Researcher: A tryptophan on a target strand, with a leucine and a proline nearby, offers a distinctive greasy surface at this site. The target is a DUF995 domain-containing protein: MKRNWTKLVLPMVLLAIPGLAVSQSTVAELTEKGGVALTKADWQELIPLRIETQWPNRQGEEELFFSADGKISGKGYHYSSRTESPAMGSWRVEDDGKVCTPKTFTTWNSSTNLCWYFLKQGDNYFAAPKLDPDSKVGKLKAMGKVPGG

The starting design is a 67-residue minibinder: QNFSPKVAEKLKELKAALKKAKSDEERLEIFEDFFDEIEKSGELDLSDNITFIEEAYYIYLEVGPDQ

The two are predicted to dock like this:
């Protein structure tokens, strides 16, 4: 079985509409369909926030919570090693809507500090490294305000 | 991101390969093959470098089409 066919087919078999198995849309393409970047105020209105993401290449998944005090909590699960780890960190949103999220997976002792822009189109949310028209967006599995907050 | 020099070099290799690609289909193939080669070679244990996954994805999204 060819490697490229297996990867392209596998996500579709699992989900019927696999997000990562095909080329991602660009910021321009999303904007053309009515997508908009979240402002700082839009982001803050979503707090307390939950984000659920599947990692690329079927590597794993994570669920993160963003609290009003600027903290991140949550967990990740790595499929091939069948391990999970708590996550902890912090978040800040800049005036242009850029959200920086230094976080550590404590059991895995693995850290990252990246900044993302978030976009909304209809009921779907996306993240992108930059808002340049040719930058790609990644679709989030779920993003929304935590109920009962 | 405080990756070891070995991990940081892998991310640079990915970015360079993605920049040379001539289509989004080729960029996706490069990205997927990159993870396959890392797992196959054992050169980098992803379970010890989980956030490498997010860092690589960030690079992949950042290197857009040539339009």
């Amino acid at each position: 079985m060819k490697r490229n066919w297996t990867k392209l087919v596998l996500p579709m078999v699992l989900l019927a509409i696999p997000g990562l198995a095909v080329s991602q849309s660009t910021v321009a393409e999303l904007t053309e369909k009515g997508g908009v970047a979240l402002t700082k105020a839009d982001w803050q209105e979503l707090i307390p926030l939950r984000i659920e993401t599947q990692w690329p290449n079927r590597q794993g998944e994570e669920e993160l919570f963003f609290s009003a005090d600027g903290k991140i909590s949550g967990k990740g699960y790595h499929y091939s090693s069948r391990t999970e780890s708590p996550a902890m960190g912090s978040w800040r949103v800049e005036d242009d809507g850029k959200v920086c999220t230094p976080k550590t997976f404590t059991t895995w002792n693995s850290s990252t500090n990246l900044c993302w822009y978030f976009l909304k189109q209809g009921d779907n949310y996306f993240a992108a490294p930059k808002l340049d028209p040719d930058s790609k967006v990644g679709k989030l599995k779920a993003m929304g305000k935590v109920p009962g907050g | 991101q405080n990756f070891s020099p070995k991990v940081a070099e892998k991310l640079k290799e990915l970015k360079a390969a993605l920049k040379k690609a001539k289509s989004d289909e080729e960029r996706l193939e490069i990205f997927e093959d990159f993870f396959d080669e890392i797992e196959k070679s054992g050169e980098l244990d992803l379970s010890d470098n989980i956030t490498f996954i997010e860092e690589a994805y960030y690079i992949y999204l950042e290197v857009g089409p040539d339009q």

How does it sit?

Modeller: The binder's third helix lies across the target's strands, including that tryptophan, Trp116, while its second helix meets the target loop around Pro56. All structures and outcomes here come from computational prediction of the interface, with nothing measured.

Researcher: What does S47G do, in the binder's third helix?

Modeller: It is predicted to bind more tightly. Ser47 only grazes the target's His78, Ser81 and Trp108, and glycine just brushes Trp108 and Ser110. However, binder Leu46 now rests against target Ser81, and binder Tyr60 against target Gln24. Removing the side chain may let the helix settle better. This variant becomes the working design.

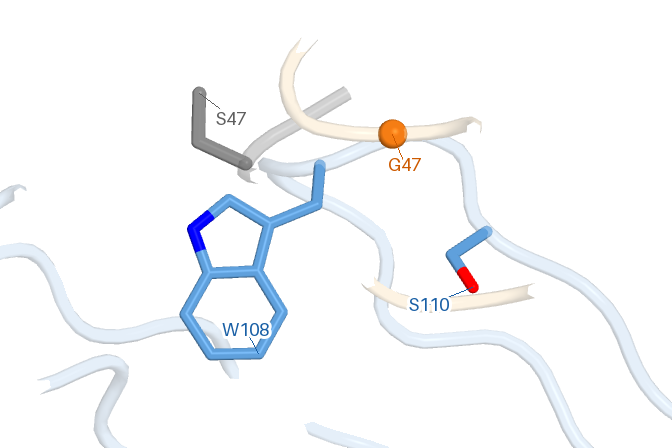
S47G near target Trp108 and Ser110, with the old binder laid onto the new pose, the old side chain gray, the new residue orange and the target blue. Each close-up shows one of several predicted models, with close polar atoms joined by dashes; the description keeps to bonds found in a majority of the models.

Researcher: And G47N with I50S?

Modeller: The pair is predicted to be severely damaging, and no reliable bound arrangement emerges. Binder Ile50 normally nestles among the target's Trp55, His78, Phe105 and Trp108. Small, polar serine probably fills that aromatic pocket poorly, and asparagine may crowd position 47, but their effects cannot be separated.

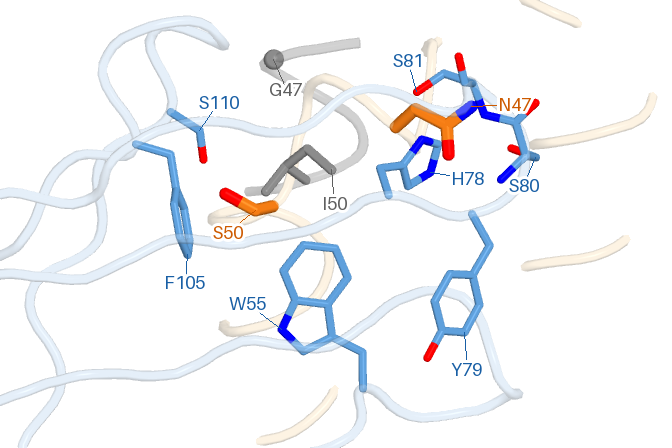
I50S and G47N laid onto the earlier design's pose, with target Trp55, His78, Tyr79, Ser80, Ser81, Phe105 and Ser110.

Researcher: What about E32M with T51N?

Modeller: These are expected to hurt badly, again leaving the binder's placement uncertain. Binder Glu32 only skims the target around Asn57, whereas binder Thr51 hydrogen-bonds to target Ser110. Disturbing those bonds is a plausible cause, though neither swap is isolated.

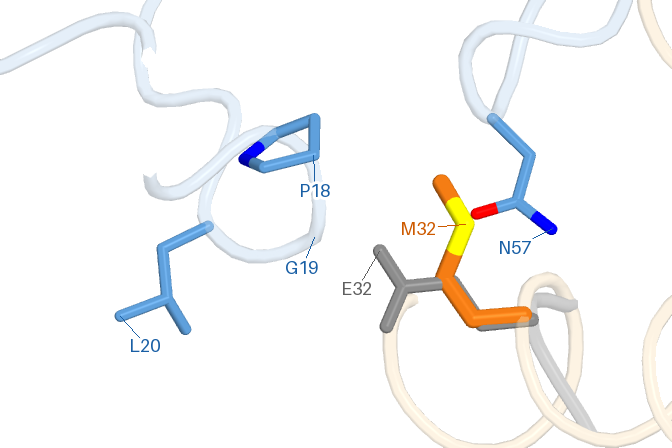
E32M laid onto the earlier design's pose, near target Pro18, Gly19, Leu20 and Asn57.

Researcher: How does G64P fare, in the binder's tail?

Modeller: It is predicted to be neutral. Glycine has no lasting target contact, and proline barely reaches target Asp134, so stiffening this spot seems to offer little. The working design keeps glycine.

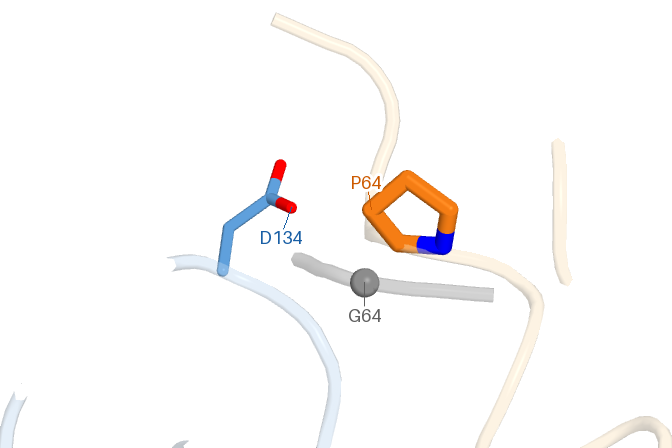
G64P beside target Asp134.

Researcher: What happens with L61W, late in the third helix?

Modeller: That variant is predicted to bind far more weakly. Binder Leu61 fits among the target's Trp116, Pro129, Lys136, Val137 and Gly138, with a backbone-to-backbone hydrogen bond to Lys136. Tryptophan keeps those neighbours and adds Gln24, but the bond disappears, as does binder Glu62's contact with target Lys130. The bulky ring probably prevents the helix end from seating properly.

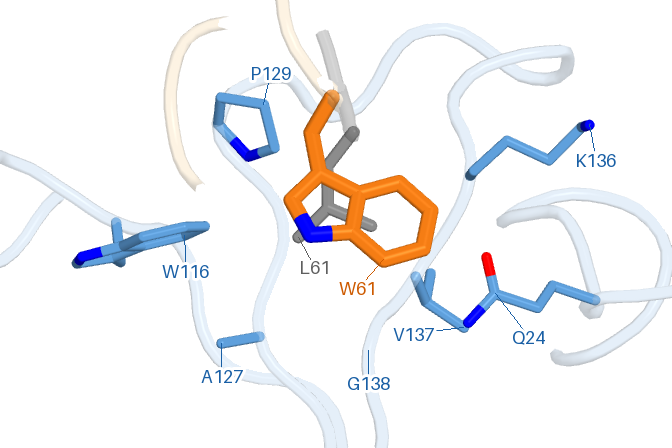
L61W among target Gln24, Trp116, Ala127, Pro129, Lys136, Val137 and Gly138.

Researcher: And Y58F, one helical turn earlier?

Modeller: The swap is predicted to be tolerated, with no gain to carry forward. Binder Tyr58 covers the target's Leu114, Trp116 and Pro129 and hydrogen-bonds to the backbone of Cys115. Phenylalanine loses the Cys115 contact but covers the rest, suggesting that the hydroxyl is dispensable.

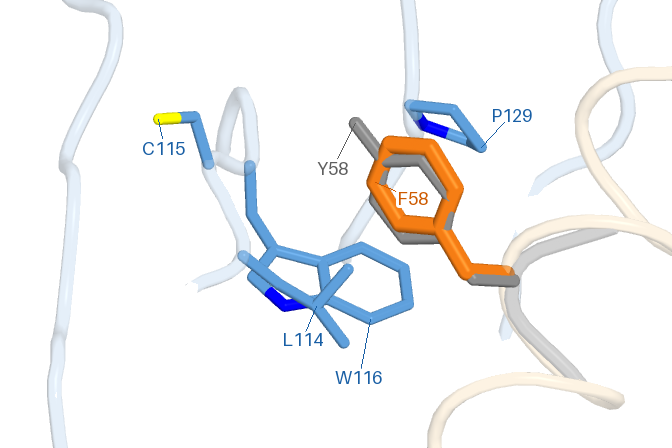
Y58F against target Leu114, Cys115, Trp116 and Pro129.

Researcher: What comes of D24E with L61E?

Modeller: Together they are predicted to be strongly deleterious. Binder position 24, in the second helix, keeps its salt bridge to target Lys136. Glu61 hydrogen-bonds to target Gln24 but loses Trp116, Val137, Gly138 and the backbone bond to Lys136. A charge in this largely nonpolar niche is the likelier problem, though the swaps come together.

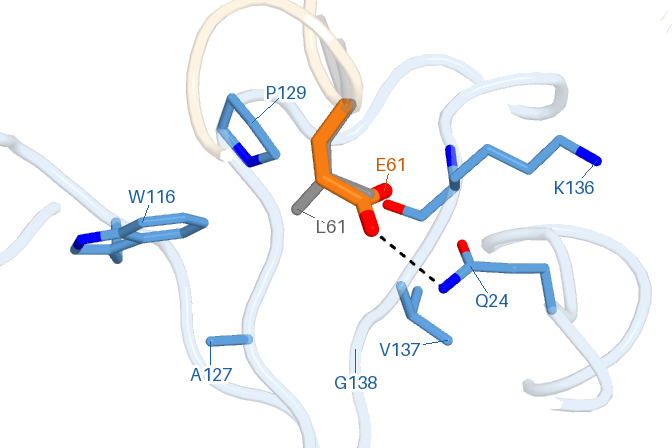
L61E with target Gln24, Trp116, Ala127, Pro129, Lys136, Val137 and Gly138.

Researcher: How about I50V with E62L?

Modeller: Predicted binding is about the same, so neither is kept. Binder Val50 loses target His78 but retains Trp55, Phe105, Trp108 and Ser110, apparently enough for a branched hydrophobic residue. Binder Leu62 lies against target Pro129 and Lys130 as glutamate does, so the negative charge looks unnecessary.

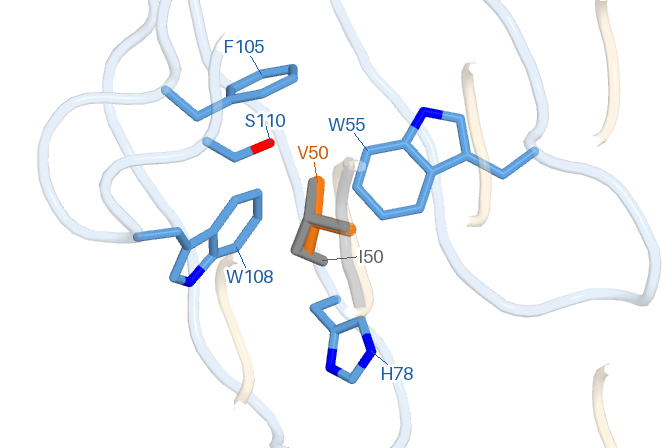
I50V among target Trp55, His78, Phe105, Trp108 and Ser110.

Researcher: And E32R with D66E?

Modeller: They are expected neither to help nor to hurt, and the working design stands. Binder Arg32, like glutamate, only brushes target Leu20 and Asn57, which may explain why reversing the charge passes unnoticed. Binder position 66, in the tail, makes no steady contact either way.

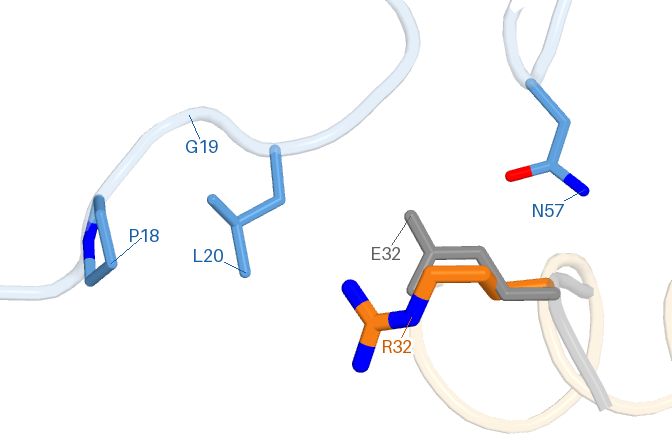
E32R near target Pro18, Gly19, Leu20 and Asn57.

Researcher: What does I50R do alone?

Modeller: It is predicted to be highly damaging, with no dependable model of the complex. Isoleucine's place among the target's aromatic rings probably cannot accommodate a long, charged side chain. That fits the tolerance for valine and the poor result of the serine-containing variant.

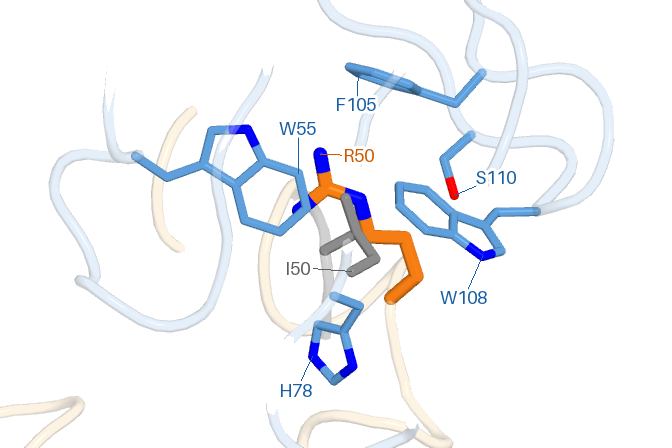
I50R with target Trp55, His78, Phe105, Trp108 and Ser110.

Researcher: And E55Q, midway along the third helix?

Modeller: A neutral result is predicted, so glutamate stays. Binder Glu55 leans on target Thr112 and Leu114, while glutamine touches them and Asn113 only lightly. Neither the charge nor the closer contact appears to matter much.

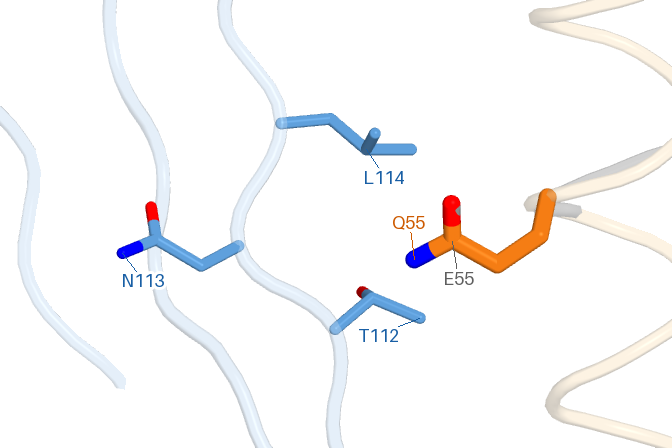
E55Q beside target Thr112, Asn113 and Leu114.

Researcher: What about Y58L?

Modeller: This is predicted to be tolerated, without improving on the working design. Leucine still covers target Leu114, Trp116 and Pro129, although the Cys115 bond goes and binder Glu54 and Glu55 slip away from target Thr112. Taken with phenylalanine, it suggests that hydrophobic coverage counts more here than an aromatic ring.

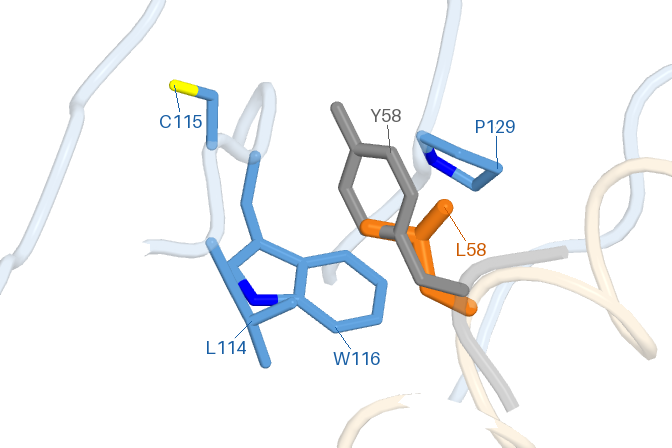
Y58L against target Leu114, Cys115, Trp116 and Pro129.

Researcher: And I50V with L61V?

Modeller: This variant is predicted to bind more weakly. Binder Val50 again gives up target His78. Binder Val61 keeps target Pro129, Lys136 and Val137 but loses Trp116, Gly138 and the backbone bond. Since I50V is tolerated in another pairing, the shorter side chain at 61 is the likelier cause. Every replacement for Leu61 so far loses that bond, hinting that leucine's shape positions the backbone.

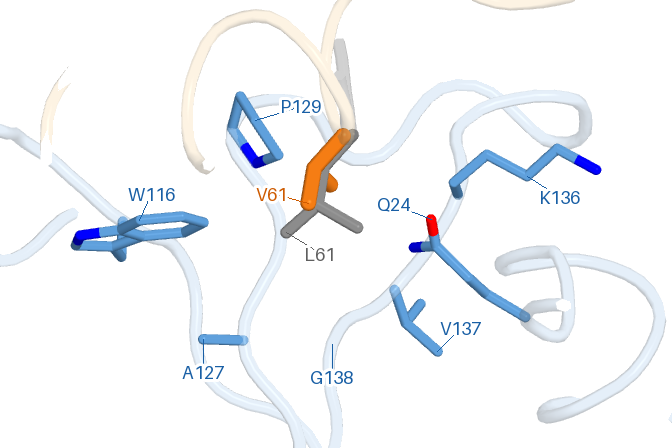
L61V with target Gln24, Trp116, Ala127, Pro129, Lys136, Val137 and Gly138.

Researcher: What do R27Q and F35I do, in the second helix?

Modeller: The pair is predicted to be beneficial. Binder Arg27 puts a positive charge near target Lys136, and glutamine replaces that likely repulsion with a hydrogen bond, though binder Asp24 loses its salt bridge there. Binder Ile35 keeps phenylalanine's contacts with target Pro56 and Asn57 but leaves Gln59. Binder Glu39 now hydrogen-bonds to Gln59, and binder Glu32 gains a backbone hydrogen bond with Asn57. Either swap could be responsible, and both join S47G in the working design.

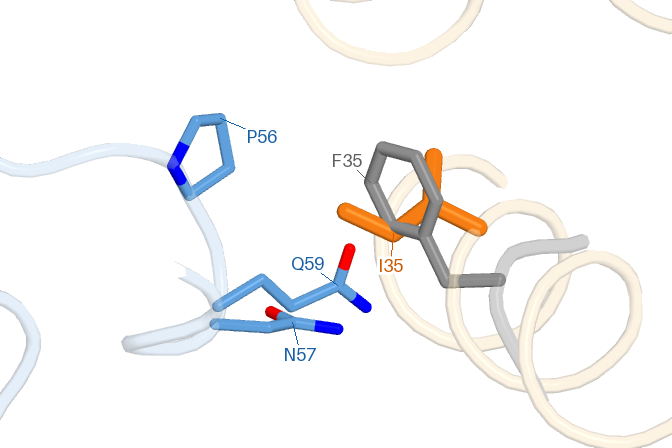
F35I beside target Pro56, Asn57 and Gln59.

Researcher: How do S4A and E32D fare?

Modeller: They are predicted to be neutral and are not carried forward. Binder position 4, near the chain's start, has no settled target contact. Binder Asp32 loses the backbone bond and only grazes target Asn57, so that interaction seems to contribute little.

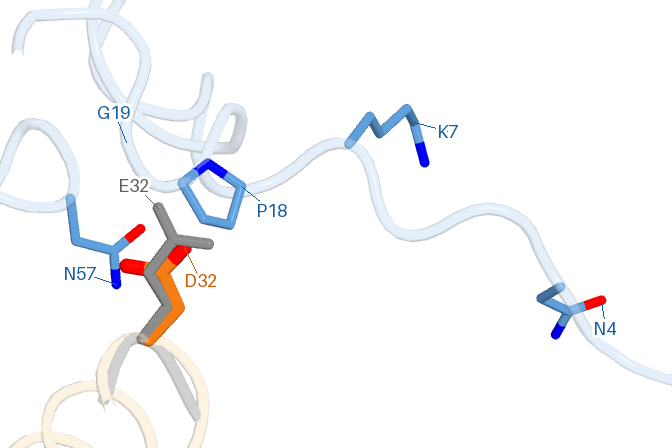
E32D with target Asn4, Lys7, Pro18, Gly19 and Asn57.

Researcher: And E54R, in the third helix?

Modeller: It is expected to leave binding much the same, so glutamate remains. Binder Glu54 forms a salt bridge with target Lys103 but sits near the target's negative Glu62. Arginine reverses this, pairing with Glu62 while approaching Lys103, and trades target Thr112 for Trp55 and Phe105. The gains and losses plausibly cancel.

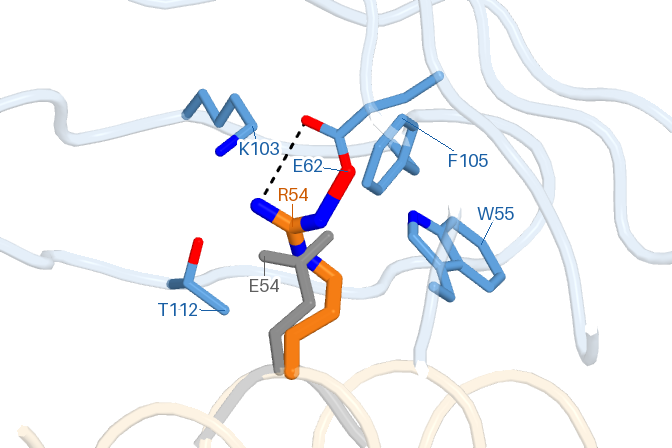
E54R among target Trp55, Glu62, Lys103, Phe105 and Thr112.

Researcher: Which design comes out best overall?

Modeller: The one carrying R27Q, F35I and S47G, which has a confidently modelled interface and is predicted to bind more tightly than the start: QNFSPKVAEKLKELKAALKKAKSDEEQLEIFEDFIDEIEKSGELDLGDNITFIEEAYYIYLEVGPDQ

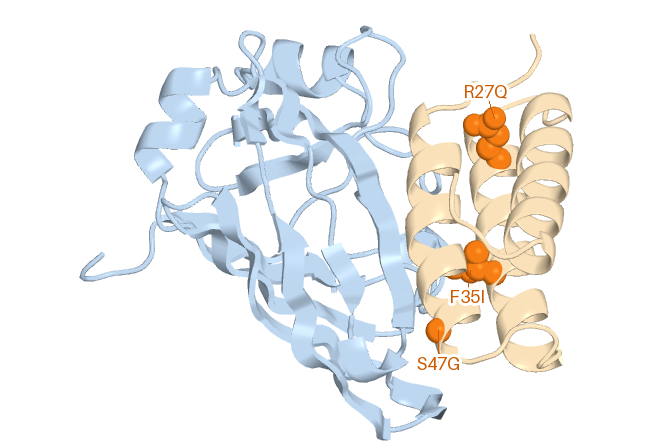
The whole final complex, with the target pale blue, the binder pale orange and side chains that differ from the start as orange spheres.

Researcher: So what does this target want from a binder?

Modeller: The predictions favor medium-sized hydrophobic anchors on the third helix: isoleucine or valine at binder position 50, in the target's aromatic pocket, and leucine at 61, between target Trp116 and the Lys136 loop. Between them, position 58 accepts tyrosine, phenylalanine or leucine, and Thr51 looks worth keeping for its bonds to target Ser110. They also favor glycine over serine at 47 and, as a pair, neutral Gln27 facing target Lys136 with Ile35 against target Pro56. Binder positions 32, 54, 55 and 62 and the chain ends appear more forgiving. The predictions argue against charge at either anchor, a small polar residue at 50, and anything much larger or shorter than leucine at 61.